# Mutating a nanobody against diamine acetyltransferase 1

The target is diamine acetyltransferase 1: MGCFSSCISWDPLITGHSIVGFAMYYFTYDPWIGKLLYLEDFFVMSDYRGFGIGSEILKNLSQVAMKCRCSSMHFLVAEWNEPSINFYKRRGASDLSSEEGWRLFKIDKEYLLKMAAEE

The starting nanobody, numbered sequentially along its chain: EVQLVESGGGLVQPGRSLTLSCAASGFTVSDYLMGWYRQAPGKQRELVAAISRHGTLYADSVKGRFTISRDNAKNSIYLQMNSLRPEDTALYYCARLNSRLLSGSEDYWGQGTQVTVSS

In silico complex, binder last:
């Protein structure tokens, strides 16, 4: 995947020919702040936790972001996932929902179809 | 309560095919990163395949031979295993993978289903 792909990219971290974790991400564009790397998911095998694998993946992803001239990395973290929230905050992440008051909304396909068919 | 029940394992000859199934309860599979692990005797568990809303990931050792899929109506995931080899012999686990964005520090997996590939 190149720096301008709208397709999901998967960056596995491999040791001894085995996947030990991966990041799944894509690029998007915000007209005010520019190009973003959006982190869709981020996984470390439970057997490999405590060995800095999460930090290594995040470092590699940050290098991709800088190579592709992204102005930021954005992601959602489940509210109950306190250990991961702390991991990201220690690395400079800010919680935009609490700081700026944004809410994430979804309109499912069935309602999109209903609205598109309205007369 | 989260439950994952694997089925479809068995004894097969090299070169044959087998389909593993995993029925999930207590959560909606399409909302999570799901995967298949395998563990051969005396070896560490390895991730074989993963599936999310946006795509799939495969270990190099199974790429082109195995296909992970999801049936949202049945709340299930599958692993189609083609061109089976003796080195594919393992206990196969369906898993809800720990996402550092969604779930906490623990993966969930079932009891496993045995796949044995031999003459």
């Amino acid at each position: 995947m190149g720096c301008f792909s709208s397709c999901i990219s998967w960056d596995p971290l491999i040791t001894g020919h085995s996947i030990v974790g991966f990041a799944m991400y894509y690029f998007t564009y915000d007209p005010w702040i520019g190009k973003l790397l959006y982190l869709e998911d981020f996984f470390v095998m439970s057997d490999y936790r405590g060995f800095g694998i999460g930090s290594e993946i995040l470092k590699n992803l940050s290098q991709v972001a800088m190579k592709c001239r992204c102005s930021s990395m954005h992601f959602l973290v489940a509210e109950w996932n306190e250990p991961s929230i702390n991991f990201y905050k220690r690395r400079g992440a800010s919680d935009l929902s609490s700081e700026e008051g944004w809410r994430l909304f979804k309109i499912d396909k069935e309602y999109l179809l209903k609205m598109a068919a309205e007369e | 309560e989260v439950q994952l029940v694997e089925s479809g394992g068995g004894l097969v000859q090299p070169g044959r095919s087998l389909t593993l199934s995993c029925a999930a309860s207590g959560f909606t599979v399409s909302d999570y990163l799901m995967g298949w692990y395998r563990q051969a005797p005396g070896k560490q568990r390895e991730l074989v395949a993963a599936i999310s809303r946006h795509g799939t990931l495969y270990a190099d050792s199974v790429k082109g031979r195995f296909t992970i899929s999801r049936d949202n109506a049945k709340n299930s995931i599958y692993l189609q295993m083609n061109s089976l080899r003796p080195e594919d012999t393992a206990l196969y686990y369906c898993a809800r993978l720990n996402s550092r964005l969604l779930s906490g520090s623990e993966d969930y997996w079932g009891q496993g289903t045995q796949v044995t590939v031999s003459s």

All structures and outcomes here are computed, not measured in the lab.

## CDR2, CDR3 and the target's acidic pair

Would R53->K with D107->N hurt how this nanobody sticks to the target?

Prediction: Yes, badly. The binder's R53 starts in a salt bridge with target E40, while its D107 grazes target F43, S46 and R49. The mutant cannot be placed reliably, so neither mutation can be singled out. The starting design remains the current lead.

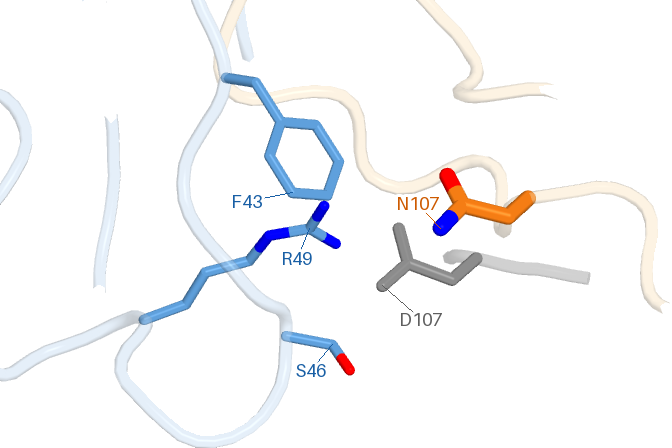
D107->N near target F43, S46 and R49, with the old side chain gray, the new one orange and the target blue. These views use one predicted model apiece and draw its polar contacts as dashes; the discussion ignores those that don't recur across predictions.

Is the mutant carrying S52->K and R100->K going to bind worse?

Prediction: No, about equally. In CDR2, K52 reaches further than serine, forming salt bridges with target E40 and D41, though neighboring R53 loses its own. In CDR3, K100 gives up arginine's backbone hydrogen bonds and its packing against target F42 and F87. Gains and losses may cancel, and neither mutation is kept.

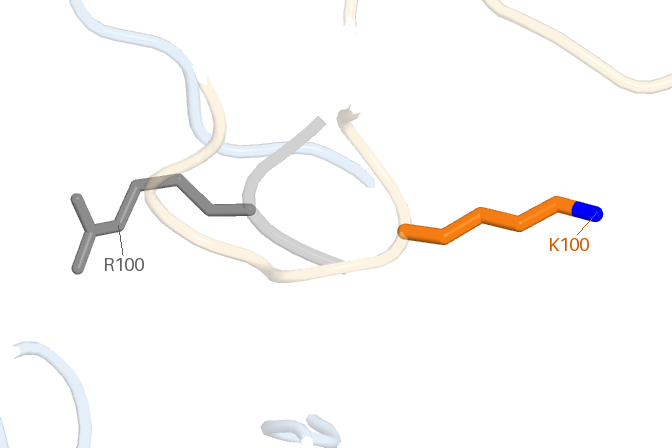
R100->K, with the old binder laid onto the new pose.

Suppose someone swaps in R100->L, S105->L and D107->E. Is that an upgrade for binding?

Prediction: Yes, an upgrade. E107, one carbon longer than aspartate, hydrogen-bonds to target S46. L100 trades contacts with target F42, F87 and Y88 for packing against R49, keeping backbone bonds to N81 and S84. The binder's L105 finds no steady partner, but its N98 picks up target F43 and the V44 backbone. All three mutations enter the current lead.

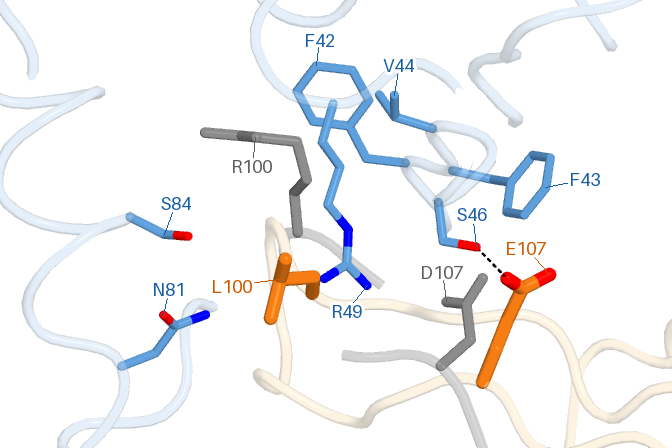
R100->L and D107->E among target F42, S46, R49, N81 and S84.

Would T56->I plus A59->V weaken binding?

Prediction: Yes, it should. V59 presses against target I19, which alanine only brushes, while I56 loses threonine's faint contact with target W10. The pose shifts, and the binder's N98 comes off target F43. The added hydrophobic contact apparently cannot pay for that rearrangement, so the pair is dropped.

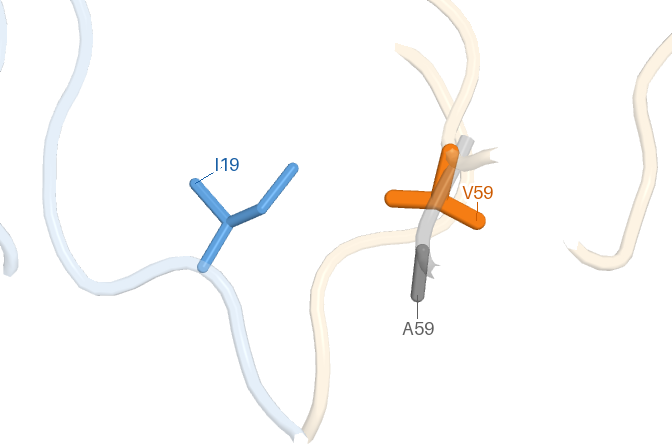
A59->V beside target I19.

## Along the target's strand from D41 to V44

Does a mutant with N98->F and S103->L bind worse?

Prediction: Yes, worse. N98 rests on target F43 and hydrogen-bonds to the V44 backbone. Phenylalanine's side chain cannot make that bond and leans on target R49 instead. Binder position 103 also loses a backbone bond to target W80. Either polar loss could matter, and the current lead stands.

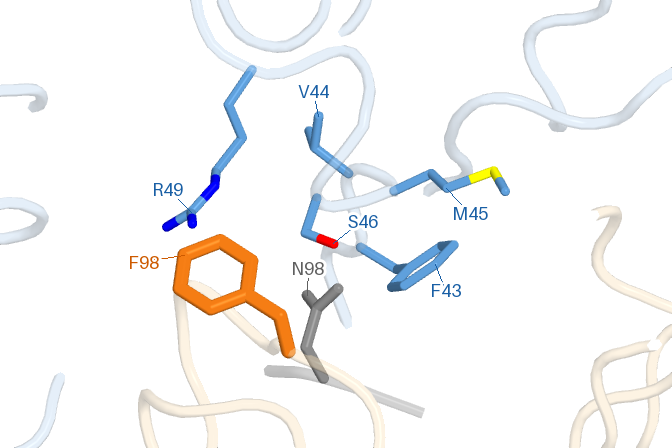
N98->F with target F43, V44, M45, S46 and R49.

Say we introduce S52->R and L97->I. Is that an upgrade?

Prediction: No, a steep downgrade. In the current lead, S52 skims target W10 and M24, and L97 sits against target F43. Arginine adds bulk, and isoleucine branches closer to the backbone than leucine. Either might disturb the fit, but there is no trustworthy pose to check.

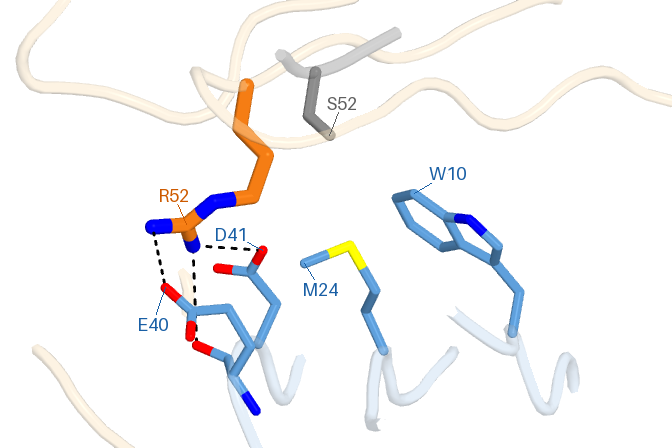
S52->R near target W10, M24, E40 and D41.

Would G55->S and S99->N loosen the nanobody's hold?

Prediction: No, they should help, actually. S55 turns a glancing contact with target W10 into packing and a hydrogen bond. N99 bonds to target D41 and the backbone of F42, a residue serine hardly reaches. Its amide can both donate and accept hydrogen bonds, which plausibly suits this strand. Next door, the binder's T56 and L100 gain backbone bonds to target W10 and F42, respectively. This mutant becomes the current lead.

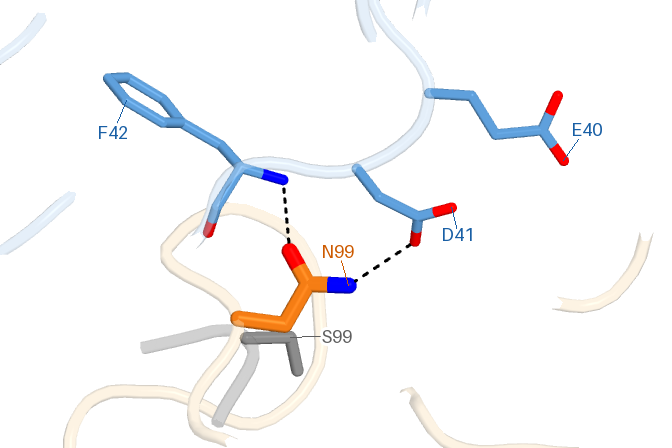
S99->N alongside target E40, D41 and F42.

Is the combination of S55->G, Y58->R and N99->Q going to bind worse?

Prediction: No, about the same. G55 gives up the hydrogen bond to target W10, and R58, like tyrosine, only grazes target I19. Q99 loses the bond to target F42 but keeps the one to D41 and adds packing there. New hydrophobic contacts from the binder's L33 and L47 may compensate. The current lead is unchanged.

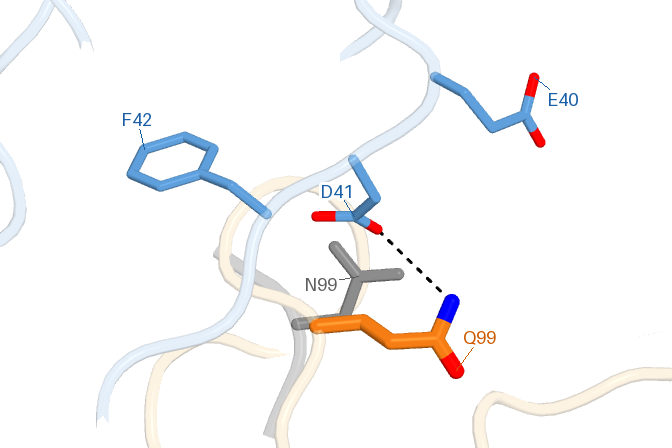
N99->Q alongside target E40, D41 and F42.

## The hydrophobic patch around target F22

Suppose L57->F, N99->S and L105->Y go in together. Does binding improve?

Prediction: No, it's a downgrade. F57 covers the same target residues as leucine: W10, I19 and F22. S99 holds target D41 but exchanges the F42 bond for one to N81. The binder's L105, which by now packs against and bonds to target R49, moves to target P83 as tyrosine. The CDR3 changes seem the likelier cost, and nothing is carried forward.

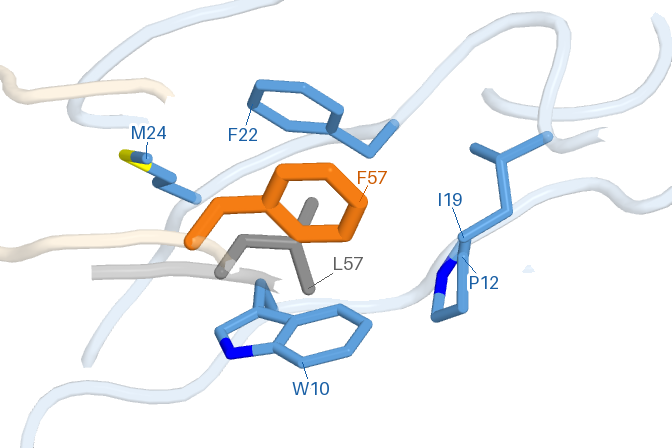
L57->F against target W10, P12, I19, F22 and M24.

Would L33->I with L102->S hurt binding?

Prediction: No, likely no real effect. In CDR1, isoleucine lies against target F22 and D41 just as leucine does. Binder position 102 stays in light contact with target A78 and N81, suggesting that its leucine adds little. The current lead stays.

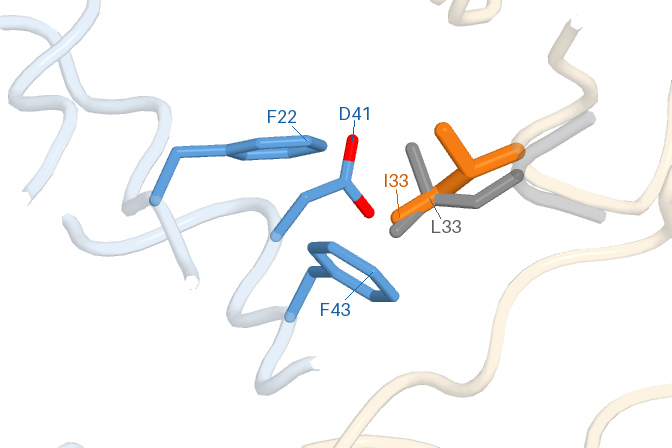
L33->I next to target F22, D41 and F43.

## CDR3 between the target's strand and helix

Will a mutant with N99->F and L101->Y bind less well?

Prediction: Yes, less well. L101 nestles among target L39, E40, D41, F42, F75 and Y88, its backbone bonded to that of A78. The larger, more polar tyrosine sits elsewhere, toward target V44, G54 and F87, perhaps because it cannot fit leucine's pocket. F99 touches target D41 but loses asparagine's hydrogen bonds. Both are discarded.

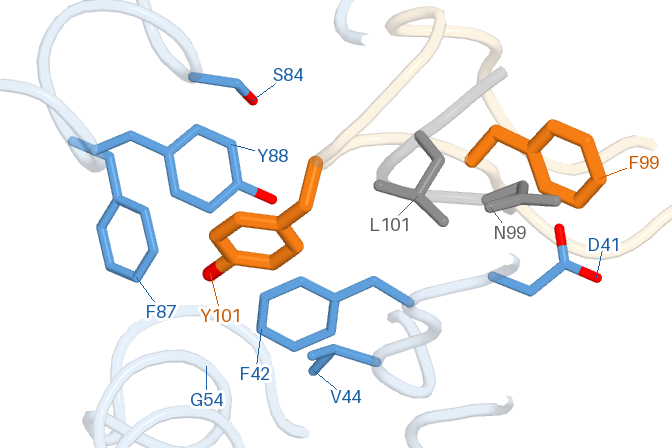
L101->Y and N99->F near target D41, F42, V44, F87 and Y88, with the old binder laid onto the new pose.

What about S52->A with N98->G: is that a step up?

Prediction: No, a big step down. A52 keeps serine's packing against target W10 and adds M24. G98, with no side chain, loses the grip on target F43 and the V44 backbone, and the framework's R45 loses its salt bridge to target D47. As with phenylalanine, the loss of N98's contacts is a plausible cause, though not an isolated one.

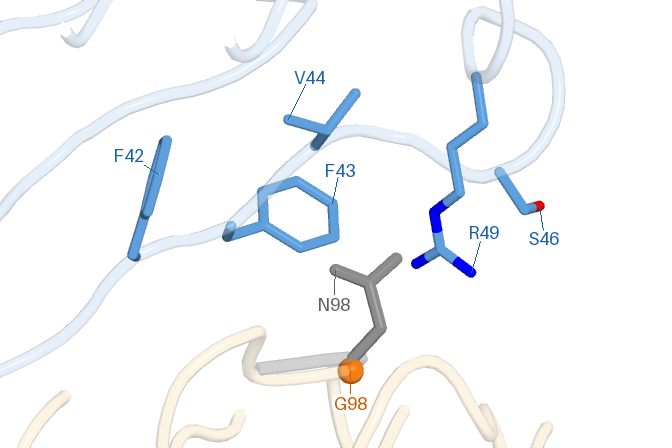
N98->G near target F42, F43, V44, S46 and R49.

Would L97->K and G104->N hurt the way the binder sticks?

Prediction: Yes, severely. Lysine puts a charge where leucine meets the ring of target F43, and asparagine replaces a flexible glycine close to target N81. No dependable pose emerges. Both mutants that alter L97 fare this way, hinting that leucine matters, although each carries a second mutation.

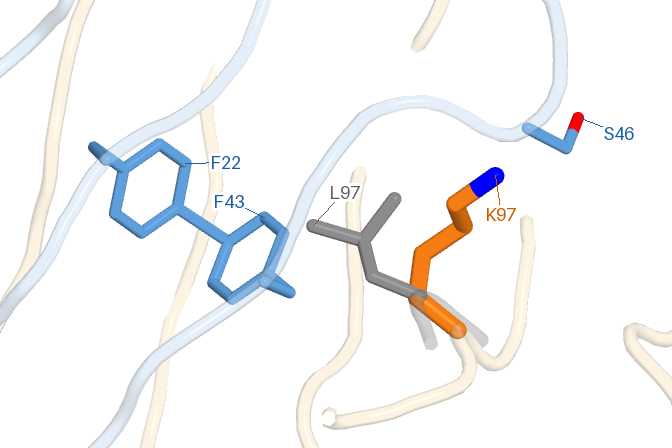
L97->K near target F22, F43 and S46.

Is the N99->S, L100->F mutant going to bind worse?

Prediction: Yes, far worse. S99 keeps the bond to target D41 but not the one to the F42 backbone. F100 retains most of leucine's contacts, adding target R49 and losing the bond to Y88. In CDR2, R53 loses its salt bridge to target E40. These modest changes do not fully explain so large a drop.

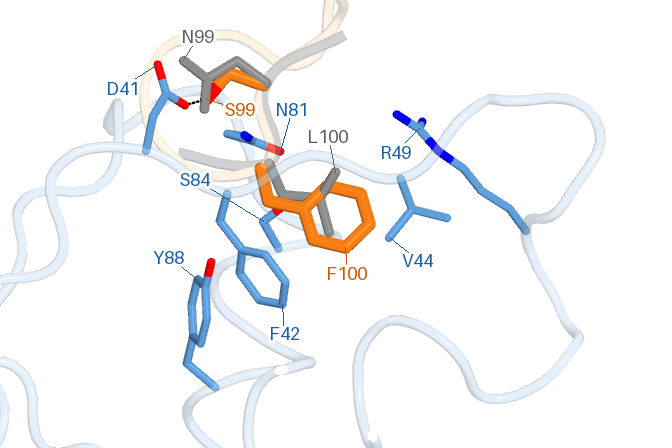
L100->F and N99->S among target D41, F42, V44, R49 and Y88.

Suppose someone pairs S52->A with L100->R. Would that be an upgrade?

Prediction: No, a major downgrade. In the current lead, S52 rests against target W10, while L100 contacts target F42 and V44 and anchors its backbone with hydrogen bonds. The mutant has no reliable pose to compare. Arginine is accommodated here in the starting design, so the trouble may lie in its changed surroundings or in A52.

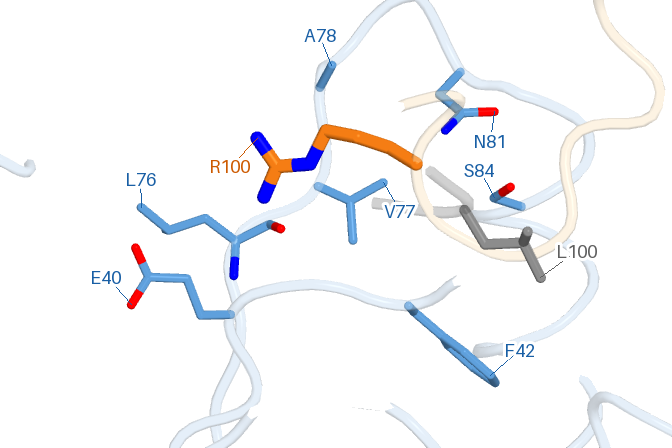
L100->R near target E40, F42, A78, N81 and S84, with the mutant laid onto the earlier design's pose.

## Around the target's A78 to S84 stretch

Would A59->R and G104->D weaken the interaction?

Prediction: Yes, they are expected to. Both replace small residues that make only faint contact. R59 bonds to the backbone of target H17, and D104 meets target P83. However, the binder's R53 loses its salt bridge, and its N98 lets go of target F43 and V44. The new contacts seem worth less than those lost, and the current lead holds.

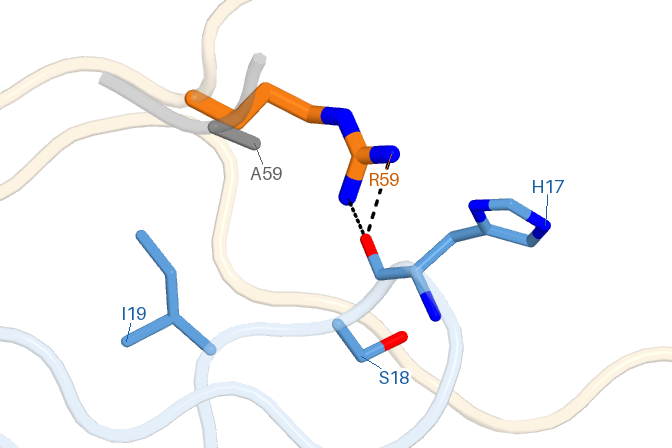
A59->R beside target H17, S18 and I19.

Does a mutant with L100->Y, L101->Y and L102->Y bind worse?

Prediction: Yes, much worse. Y100 keeps only target V44, Y101 leaves leucine's pocket for target S84, and Y102 makes just glancing contacts. The backbone bonds to target F42 and A78 disappear, and the pose shifts. Three adjacent rings are probably too bulky here, and none is kept.

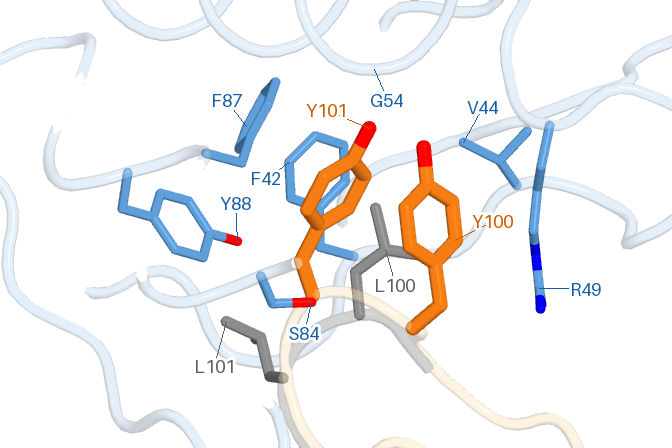
L100->Y and L101->Y among target F42, V44, S84, F87 and Y88.

Suppose we swap in L102->G and S103->G. Is that an upgrade?

Prediction: Yes, an upgrade. Before and after, binder position 102 only brushes target A78 and N81, and position 103 has no steady partner. The gains lie elsewhere: the binder's N99 adds a backbone bond to target N81 as its L100 loses one, and its H54 settles against target E40. Glycine may let the loop turn with less strain, though the contacts cannot show that. Both mutations are kept.

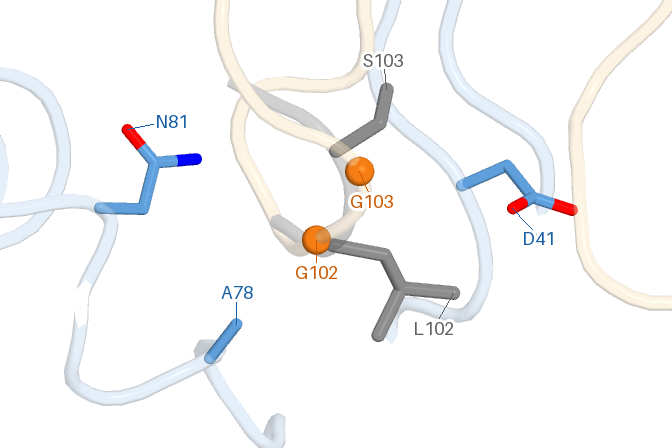
L102->G and S103->G near target D41, A78 and N81.

## What this target wants from a binder

The best design carries G55->S, S99->N, R100->L, L102->G, S103->G, S105->L and D107->E. It is predicted to bind far better than the start, with moderate confidence in the modelled interface.

Its sequence is: EVQLVESGGGLVQPGRSLTLSCAASGFTVSDYLMGWYRQAPGKQRELVAAISRHSTLYADSVKGRFTISRDNAKNSIYLQMNSLRPEDTALYYCARLNNLLGGGLEEYWGQGTQVTVSS

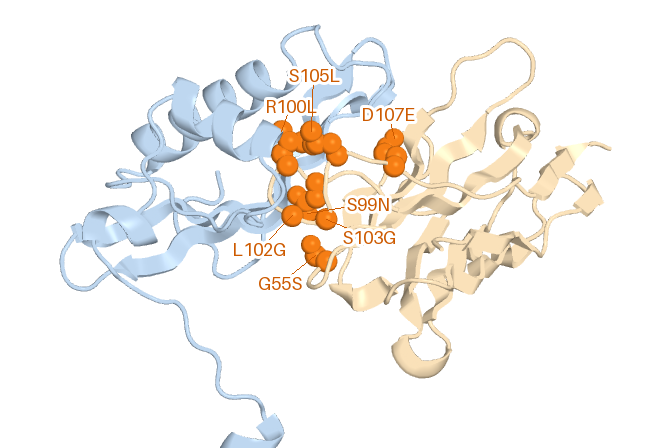
The final complex, with the target pale blue, the binder pale orange and the side chains that differ from the start as orange spheres.

Every mutant combines mutations, so preferences at single positions are inferences. In CDR3, the predictions favor leucine at 97 against target F43, at 100 against target F42 and V44, and at 101 in the pocket lined by target L39, F75 and Y88. Between them, they favor asparagines at 98 and 99, whose amides bond to target D41 and the strand's backbone. Glycines suit binder positions 102 and 103, while L105 and E107 reach target R49 and S46, respectively.

Outside CDR3, the favored design covers target F22 with the hydrophobic L33, L47, A50 and L57. It keeps a small polar serine at 52 and bonds another, S55, to target W10. Its R53 and R45 supply positive charges for target E40 and D47.

The predictions disfavor mutants that put aromatic rings at binder positions 98 to 101, replace L97 or strip away N98's side chain. Added contacts at the rim also look like a poor trade when they come at the cost of CDR3's hold on the target's strand.